Mutating a minibinder against a Desulfobulbus peptidase domain protein

The target is a peptidase S24/S26A/S26B/S26C domain-containing protein from Desulfobulbus sp.

Target sequence: MTLTEHTKIDCGLHEMASLEGITLQVTGQCMEPVLHDQDRVQVRRQRKYRVGDILAVRLANGQLVCHRLLGKYFWGGNMHFLTCPDNCRQPDGAVIITKIIGKIVTVNGKKLLPKITLSLRLQLFLSFLYYLCRRFFAKIGI

Starting binder: MLKKKELKKLRKKYKKAIKQAKFYEKKLSLPSHPDEDYDPKETIKNLKEFAKFANKAMKFFKKIIKLEKQ

Predicted complex (target, then binder):
Amino acid sequence: MTLTEHTKIDCGLHEMASLEGITLQVTGQCMEPVLHDQDRVQVRRQRKYRVGDILAVRLANGQLVCHRLLGKYFWGGNMHFLTCPDNCRQPDGAVIITKIIGKIVTVNGKKLLPKITLSLRLQLFLSFLYYLCRRFFAKIGI
Amino acid sequence: MLKKKELKKLRKKYKKAIKQAKFYEKKLSLPSHPDEDYDPKETIKNLKEFAKFANKAMKFFKKIIKLEKQ
């Protein structure tokens, strides 16, 4: 798939998420218990994304996934967004805004109200710090 | 007459493009992990078609907005 084809797909996803929203069916268990296999979610583009939001993102290989935003950092002239599934996996590679399709706003027709506990906020922050430390050590060759 | 008639045509085209995009939207999965995409080739095919009609809908939407400002 060419770069132009990826750009057209991302553009179409962003536009639909802005206009009508996108309804997608979740597969897998890596976002349980918040999202279950076969859940139908609505994705909408937001002006701003906050830590703890569950995002639909396009990975480097072109796959669309739903993962939680751990943190943001500025690097190489772009804001980077680090996402991770809630249970099972290491954080994804960070992505730039053009790869973020939108925020999951409803699950099975019900508004997904973010009830972010202090415990969850601490967990997300520690995971983000771990990623930054690991990225720093990778850069210096350790 | 011409503005009102033109807007009606554009809105009809917009709704048609949205309906076409939603046909392919129903076929899309949102995996919670890359390994949970059960048919990646079909997903890419459907993404291409979805994007085609989504881009078409945005084109009509922009024309509607431009005409409404006149």

Every structure and outcome here comes from computation, with no measured affinities behind them.

The first mutant puts valine in place of the binder's Lys22, which grazes the target's Glu20, and alanine in place of Met58, which rests on the target's Glu15 and Leu19. Is it predicted to bind more tightly or more loosely than the starting sequence? Far more loosely. Val22 only brushes the target's Met16, and Ala58 keeps Glu15 but loses Leu19, suggesting that position 58 needs reach.

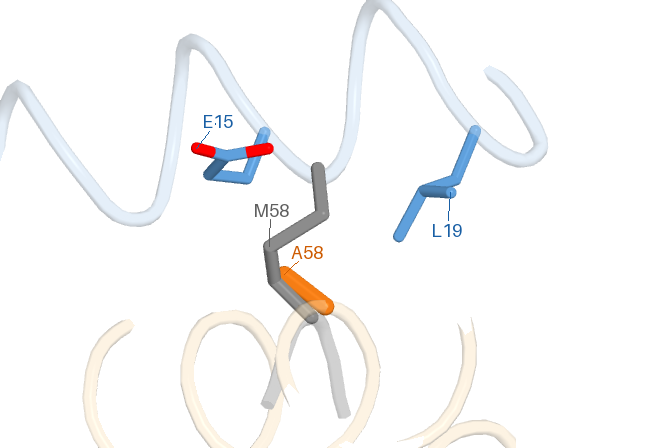
Alanine in place of Met58 near the target's Glu15 and Leu19, with the old side chain gray, the new one orange and target residues blue. Throughout, dashed lines are the polar contacts of just the one model drawn; the text follows the consensus of the predictions, so the two can differ.

Leucine goes in place of both Pro31, whose backbone bonds to the target's Cys66, and Phe61, which touches its Leu19. Does the modelled binder hold on as well as the parent sequence? Yes, about as well, and the parent stays. Leu31 adds packing on Gln63 and a backbone bond to Leu64, while Leu61 still covers Leu19. Lost contacts elsewhere in the binder's loop may offset the gains.

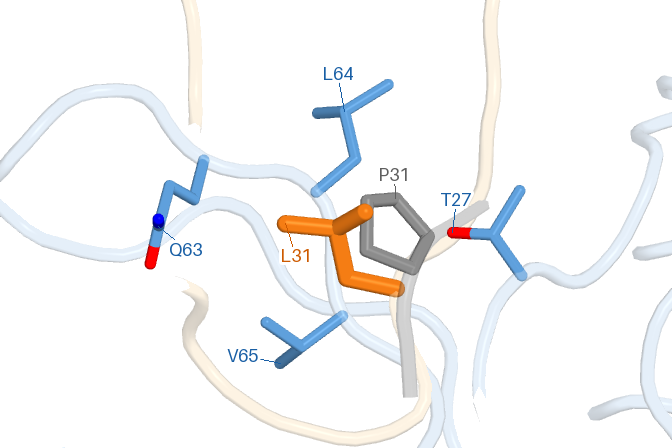
Leucine in place of Pro31, with the target's Thr27, Gln63, Leu64 and Val65.

Where does predicted binding stand with valine in place of Leu28, which touches the target's Leu24, and leucine in place of Ala51, which faces its Ile9? Far behind the parent. No reliable bound structure emerges, so crowding at position 51 and lost reach at 28 are only guesses.

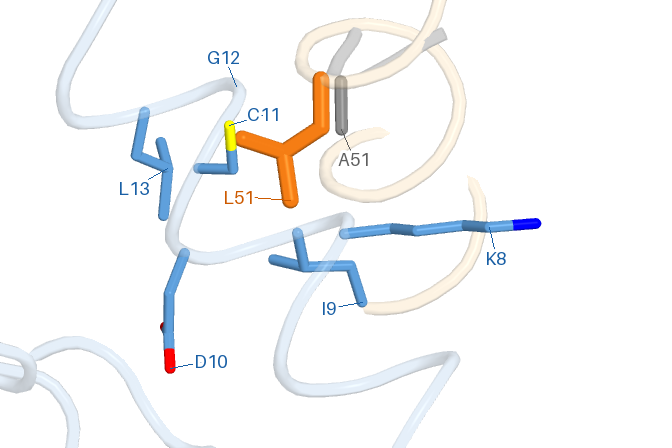
Leucine in place of Ala51, overlaid on the parent's pose beside the target's Lys8 to Leu13.

Tyr38 in the binder's loop lies on the target's Thr27, and Ile44 in its second helix meets the target's Met1. Is tryptophan in place of Tyr38, with asparagine in place of Ile44, a predicted improvement or a regression? An improvement, and this becomes the parent sequence. Trp38 lies across Asn61, Gly62 and Gln63, Asn44 keeps Met1, and the binder's first helix gains contacts with Met16 and Leu19. The ring's new seat may help, though either mutation could be responsible.

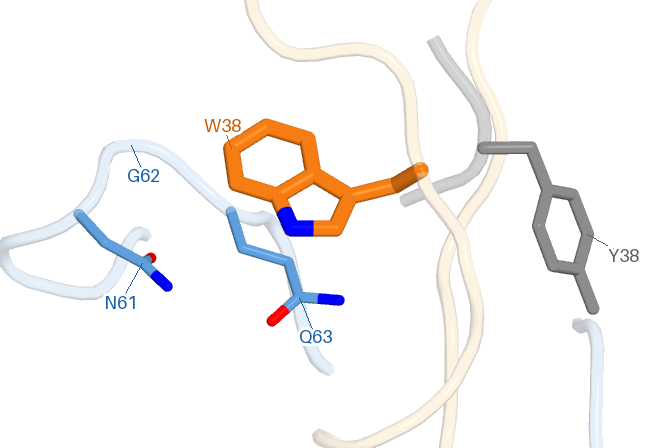
Tryptophan in place of Tyr38 by the target's Asn61, Gly62 and Gln63, with the old binder overlaid on the new pose.

Glu25 packs against the target's Ile22 and Thr23 and hydrogen bonds to the Thr23 backbone, while Glu36 skims Thr27, Gly28 and Gln63. Does proline in place of Glu25, with aspartate in place of Glu36, tighten or loosen predicted binding? It loosens it greatly. Pro25 keeps only Ile22, and Asp36 finds no steady partner. Proline lacks a backbone NH and may disturb the first helix.

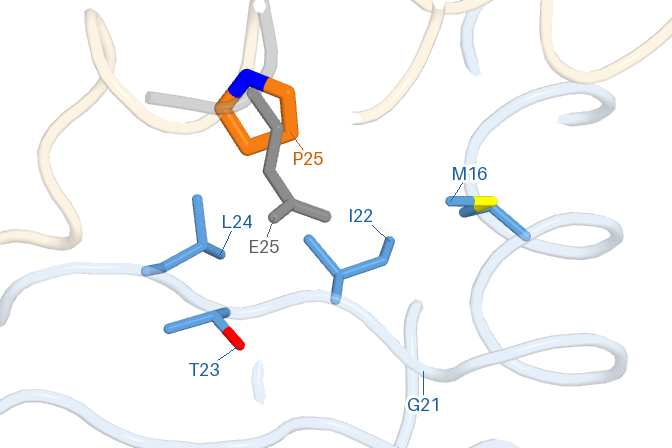
Proline in place of Glu25, with the target's Met16 and Gly21 to Leu24.

Next comes glutamine in place of Glu25, by the target's Ile22 and Thr23, and glutamate in place of Leu47, which covers its Ile9 and Leu13. Is the mutant expected to hold on as well? No, much less well. Gln25 preserves the old contacts, but Glu47 leaves the hydrophobic pair for a salt bridge with Arg58, probably a poor trade.

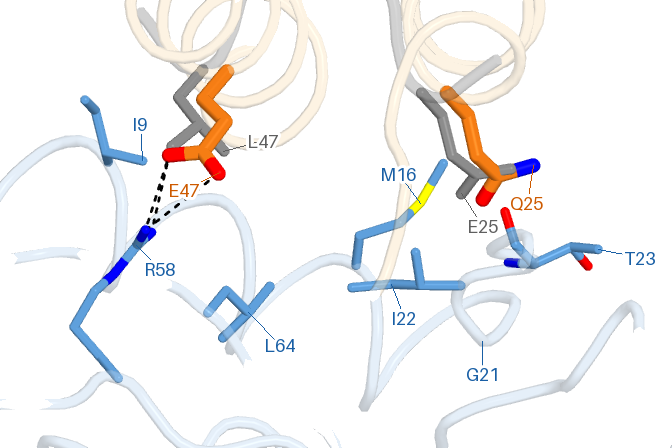
Glutamine in place of Glu25 and glutamate in place of Leu47, near the target's Ile9, Ile22, Thr23 and Arg58.

Another mutant has histidine in place of Glu25, glutamine in place of Glu36, and tyrosine in place of both Trp38 and Phe61. The old residues meet the target around Thr23, Thr27, Gln63 and Leu19, respectively. Where does its predicted binding stand? Far behind the parent. Gln36 drifts off and Tyr38 misses Asn61, but His25 and Tyr61 keep their partners. These small shifts leave the drop unexplained.

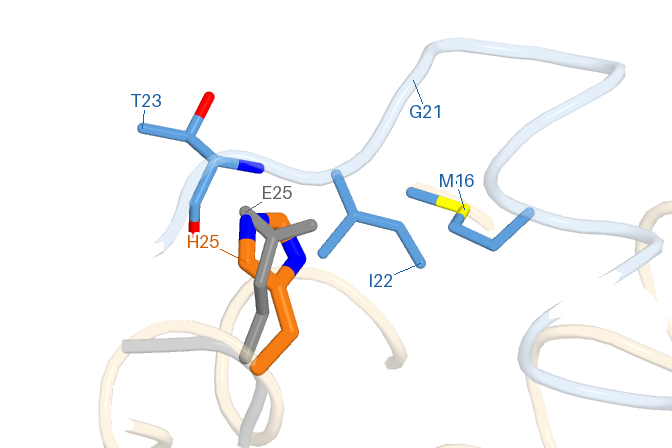
Histidine in place of Glu25, with the target's Met16, Gly21, Ile22 and Thr23.

Phe50 sits among the target's Leu13, Met16 and Ile22, and Met58 spans its Glu15 and Leu19. Is glutamate in place of Phe50, with tryptophan in place of Met58, a predicted improvement or a regression? A large regression, with no dependable model of the complex. Burying a charge in that greasy patch is a likely cause, though tryptophan's bulk could contribute.

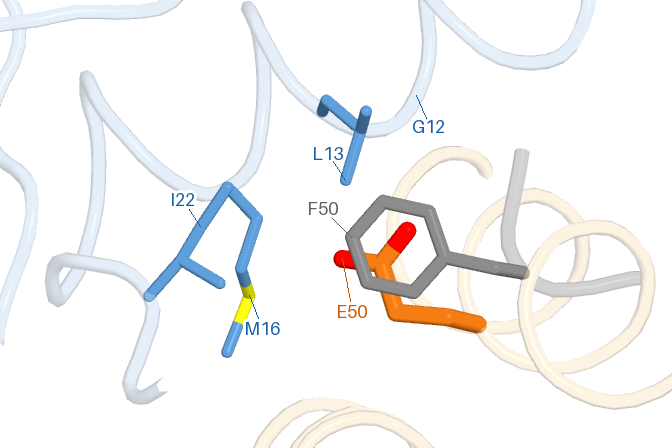
Glutamate in place of Phe50, with the target's Gly12, Leu13, Met16 and Ile22.

Now asparagine goes in place of Ile18 and Leu28, glutamine in place of Leu47, and serine in place of Ala54. Ile18 touches the target's Met16 and Glu20, Leu28 its Leu24, Leu47 its Ile9 and Leu13, and Ala54 its Gly12. Is predicted binding tighter or looser? Far looser, and the binder's placement is uncertain. Making so much of a hydrophobic face polar probably removes its reason to leave water.

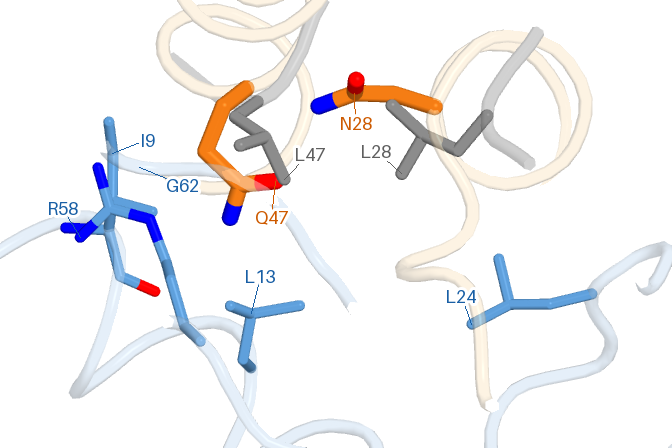
Glutamine in place of Leu47 and asparagine in place of Leu28, overlaid on the parent's pose near the target's Ile9, Leu13 and Leu24.

Take isoleucine in place of Glu25, leucine in place of Glu36 and Phe50, and arginine in place of Lys48. The glutamates sit by the target's Thr23 and Thr27, Phe50 fills the patch around Met16, and Lys48 touches Met1 and Ile9 while pairing with Glu5. Does the modelled grip hold? Yes, about as well, so the parent stays. Ile25 packs on Met16 and Ile22, Leu50 keeps only Met16, Arg48 keeps only Ile9, and Leu36 has no steady contact. New hydrophobic packing may compensate, and neither the Thr23 hydrogen bond nor the Glu5 salt bridge looks essential.

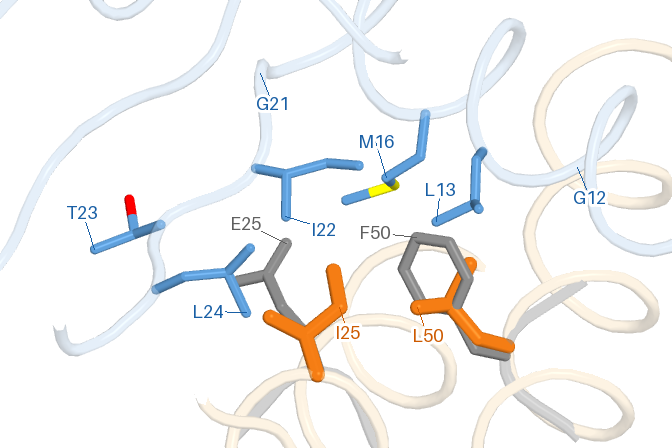
Isoleucine in place of Glu25 and leucine in place of Phe50, near the target's Leu13, Met16, Ile22 and Thr23.

Where does predicted binding stand with methionine in place of Leu28, tyrosine in place of Trp38, valine in place of Met58 and alanine in place of Phe61? Leu28 touches the target's Leu24, Trp38 its Asn61 to Gln63, and the other two share its Leu19. The mutant falls behind. Met28 keeps Leu24 and Tyr38 keeps only Gln63, while neither Val58 nor Ala61 reaches Leu19. Uncovering that leucine is a plausible cost.

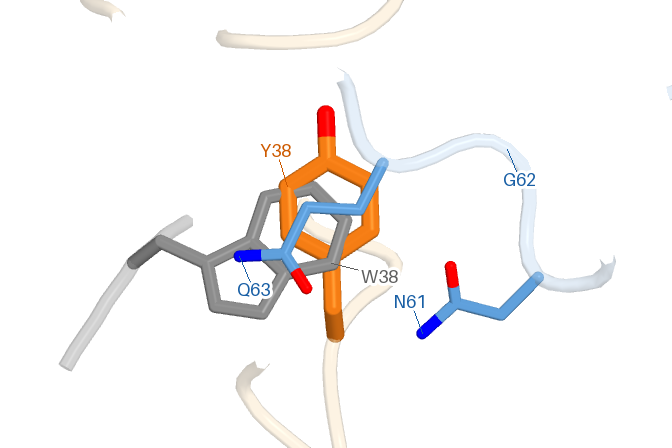
Tyrosine in place of Trp38 by the target's Asn61, Gly62 and Gln63, with the old binder overlaid on the new pose.

Leu28 rests on the target's Leu24, and Asn44 on its Met1. Is isoleucine in place of Leu28, with alanine in place of Asn44, a predicted improvement or a regression? A regression. Ile28 still meets Leu24, but Ala44 only grazes Met1 and Ile9. Thinner packing there, or the changed branching at 28, could explain it.

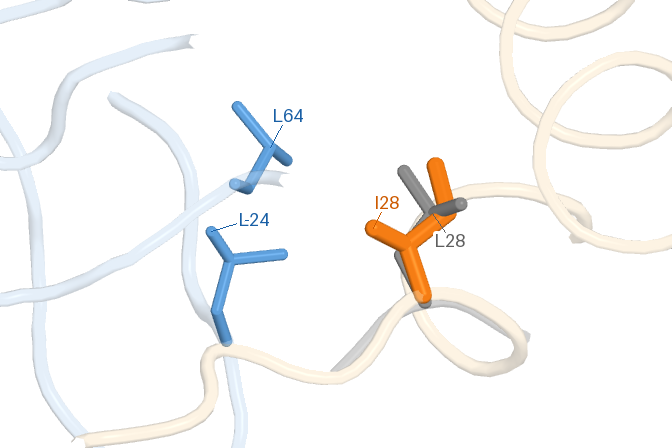
Isoleucine in place of Leu28, with the target's Leu24 and Leu64.

This mutant has alanine in place of Pro31, valine in place of Pro34, arginine in place of Asn55 and histidine in place of Phe61. Pro31 bonds to the target's Cys66 backbone, Pro34 brushes Gln63, Asn55 skims the helix around Gly12, and Phe61 touches Leu19. Is predicted binding tighter or looser? Tighter, and all four mutations pass into the new parent. Ala31 has the backbone NH that proline lacks and adds a bond to Leu64. Val34 packs on Leu59, Arg55 lies along Cys11 and Lys8 despite the like charge, and His61 keeps Leu19. The binder's His33 and Asp35 also gain hydrogen bonds, so a better seated loop may be the reason, though no mutation can be singled out.

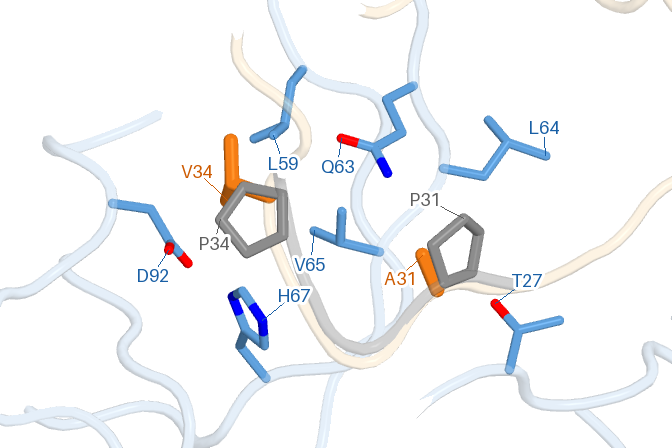
Alanine in place of Pro31 and valine in place of Pro34, near the target's Leu59, Gln63, Leu64 and Val65.

Does the modelled binder hold on as well with proline in place of Glu25, by the target's Ile22 and Thr23, and isoleucine in place of Ala57, which grazes its Leu19? No, much less well. Ile57 gains Met16, but Pro25 loses Thr23 and other contacts along the first helix slip. Proline in that helix is again a suspect.

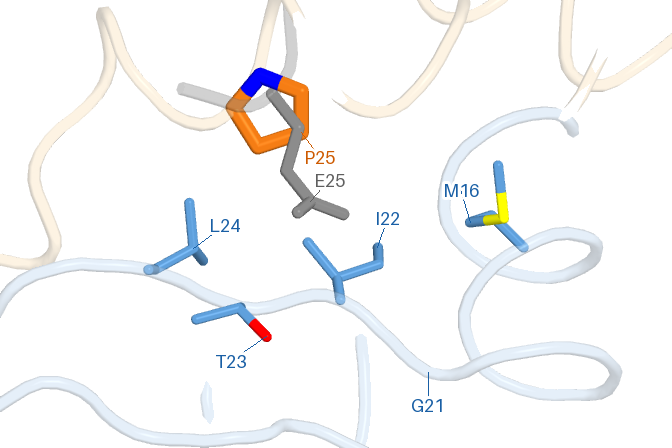
Proline in place of Glu25, beside the target's Met16, Ile22 and Thr23.

Trp38 now rests on the target's Asn61 and Gln63, and Asn44 on its Met1. Where does predicted binding stand with tyrosine in place of Trp38 and glutamate in place of Asn44? Level with the parent, which stays. Tyr38 covers Asn61 through Gln63, and Glu44 keeps Met1 while adding a salt bridge to Arg58. Either ring seems adequate here, and the charge pair brings no evident gain.

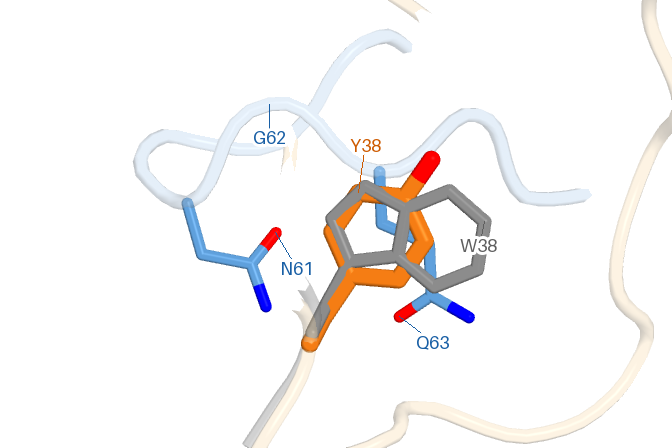
Tyrosine in place of Trp38, with the target's Asn61, Gly62 and Gln63.

Consider isoleucine in place of Glu25, phenylalanine in place of Leu30, methionine in place of Leu47 and tyrosine in place of Arg55. Leu30 nestles among the target's Leu24, Ala56 and Leu64 to Cys66, while Glu25 meets Thr23, Leu47 covers Ile9 and Leu13, and Arg55 lies on Lys8 and Cys11. Is this a predicted improvement or a regression? A large regression. Phe30 additionally reaches Val41 and Val43, Ile25 touches Ile22 and Leu24, Met47 keeps its partners, and Tyr55 loses steady contact. An overfilled pocket or the loss at 55 could be responsible.

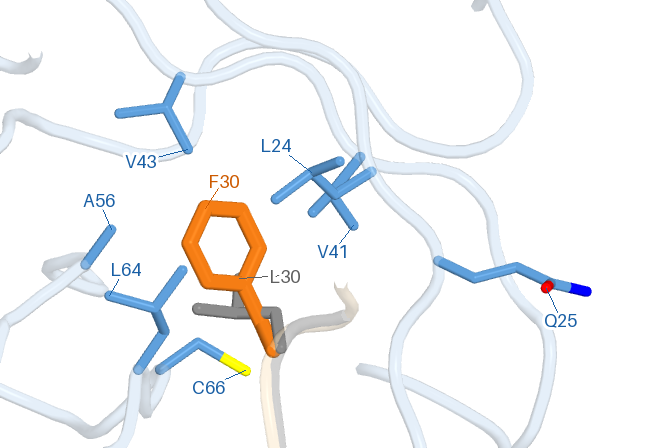
Phenylalanine in place of Leu30, among the target's Leu24, Val41, Val43, Ala56, Leu64 and Cys66.

Ala31 bonds to the target's backbone at Leu64 and Cys66, and Ala51 touches its Ile9. Do isoleucine in place of Ala31 and methionine in place of Ala51 tighten or loosen predicted binding? They loosen it sharply. Ile31 keeps its bonds and adds Gln63, and Met51 adds Lys8, but the binder's His33 and Asp35 lose hydrogen bonds. With leucine tolerated at 31 earlier, bulk at 51 is the likelier problem, though isoleucine's branching may matter.

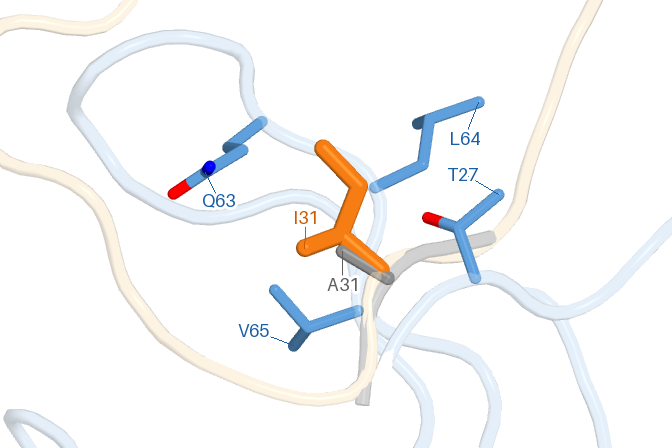
Isoleucine in place of Ala31, with the target's Thr27, Gln63, Leu64 and Val65.

Leu30 fills the target's pocket by Leu24 and bonds to its backbone at Gln25 and Thr27, while Ser32 hydrogen bonds along its Thr27 to Cys30. Is the binder expected to hold on as well with glutamine in place of Leu30 and valine in place of Ser32? No, less well. Gln30 keeps only Leu64. Val32 packs on Val26 and Cys30 and retains its backbone bonds, but has no hydroxyl to offer that loop. Both losses probably matter.

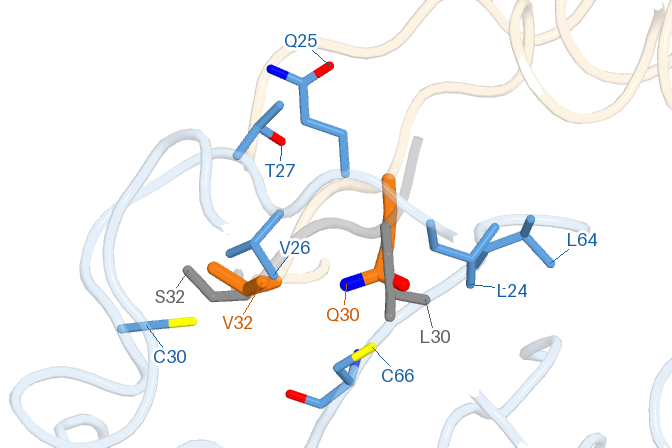
Valine in place of Ser32 and glutamine in place of Leu30, near the target's Leu24 to Thr27, Cys30 and Leu64.

Where does predicted binding stand with tyrosine in place of Trp38, on the target's Asn61 and Gln63, and lysine in place of Met58, on its Glu15 and Leu19? Level with the parent, which stays. Tyr38 spans Asn61 to Gln63, and Lys58 keeps both partners, suggesting that a long, flexible chain is what counts at 58.

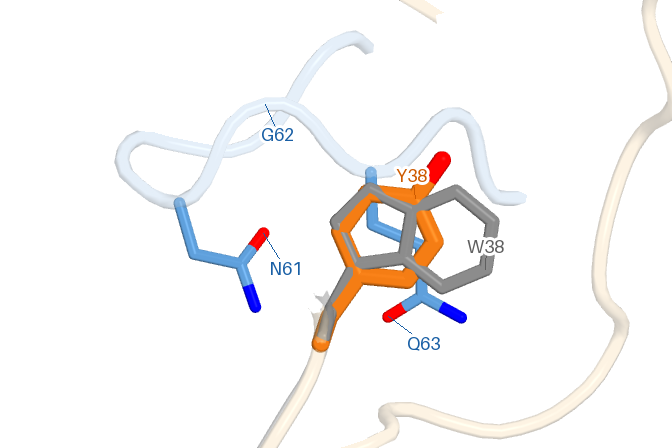
Tyrosine in place of Trp38, beside the target's Asn61, Gly62 and Gln63.

The best design carries Ala31, Val34, Trp38, Asn44, Arg55 and His61. Its predicted binding is far better than the starting sequence's, with a confidently modelled interface.

Final binder: MLKKKELKKLRKKYKKAIKQAKFYEKKLSLASHVDEDWDPKETNKNLKEFAKFARKAMKFHKKIIKLEKQ

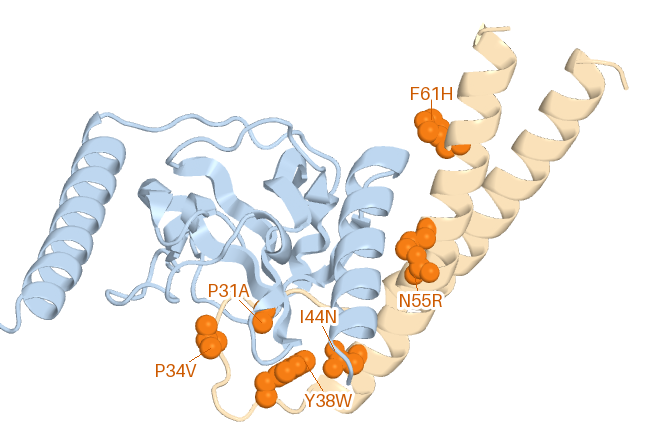
The final complex, with the target pale blue, the binder pale orange and side chains that differ from the start as orange spheres.

The predictions favor a binder whose loop pairs with the target's backbone, with leucine at 30 in the hydrophobic pocket, serine at 32 bonding along the target's Thr27 to Cys30, and an aromatic ring at 38 near its Gln63. Alanine at 31 and valine at 34 suit this loop, and leucine remains the safest choice at 28.

On the helices, they favor hydrophobic side chains at binder positions 18, 47 and 50 against the target's Ile9, Leu13, Met16 and Ile22, a small residue at 51, and enough length at 58 and 61 to reach its Leu19. They argue against proline at 25, charge at 47 or 50, bulk at 51 and polar replacements across the hydrophobic face. Since every mutant combines mutations, each of these preferences remains an inference.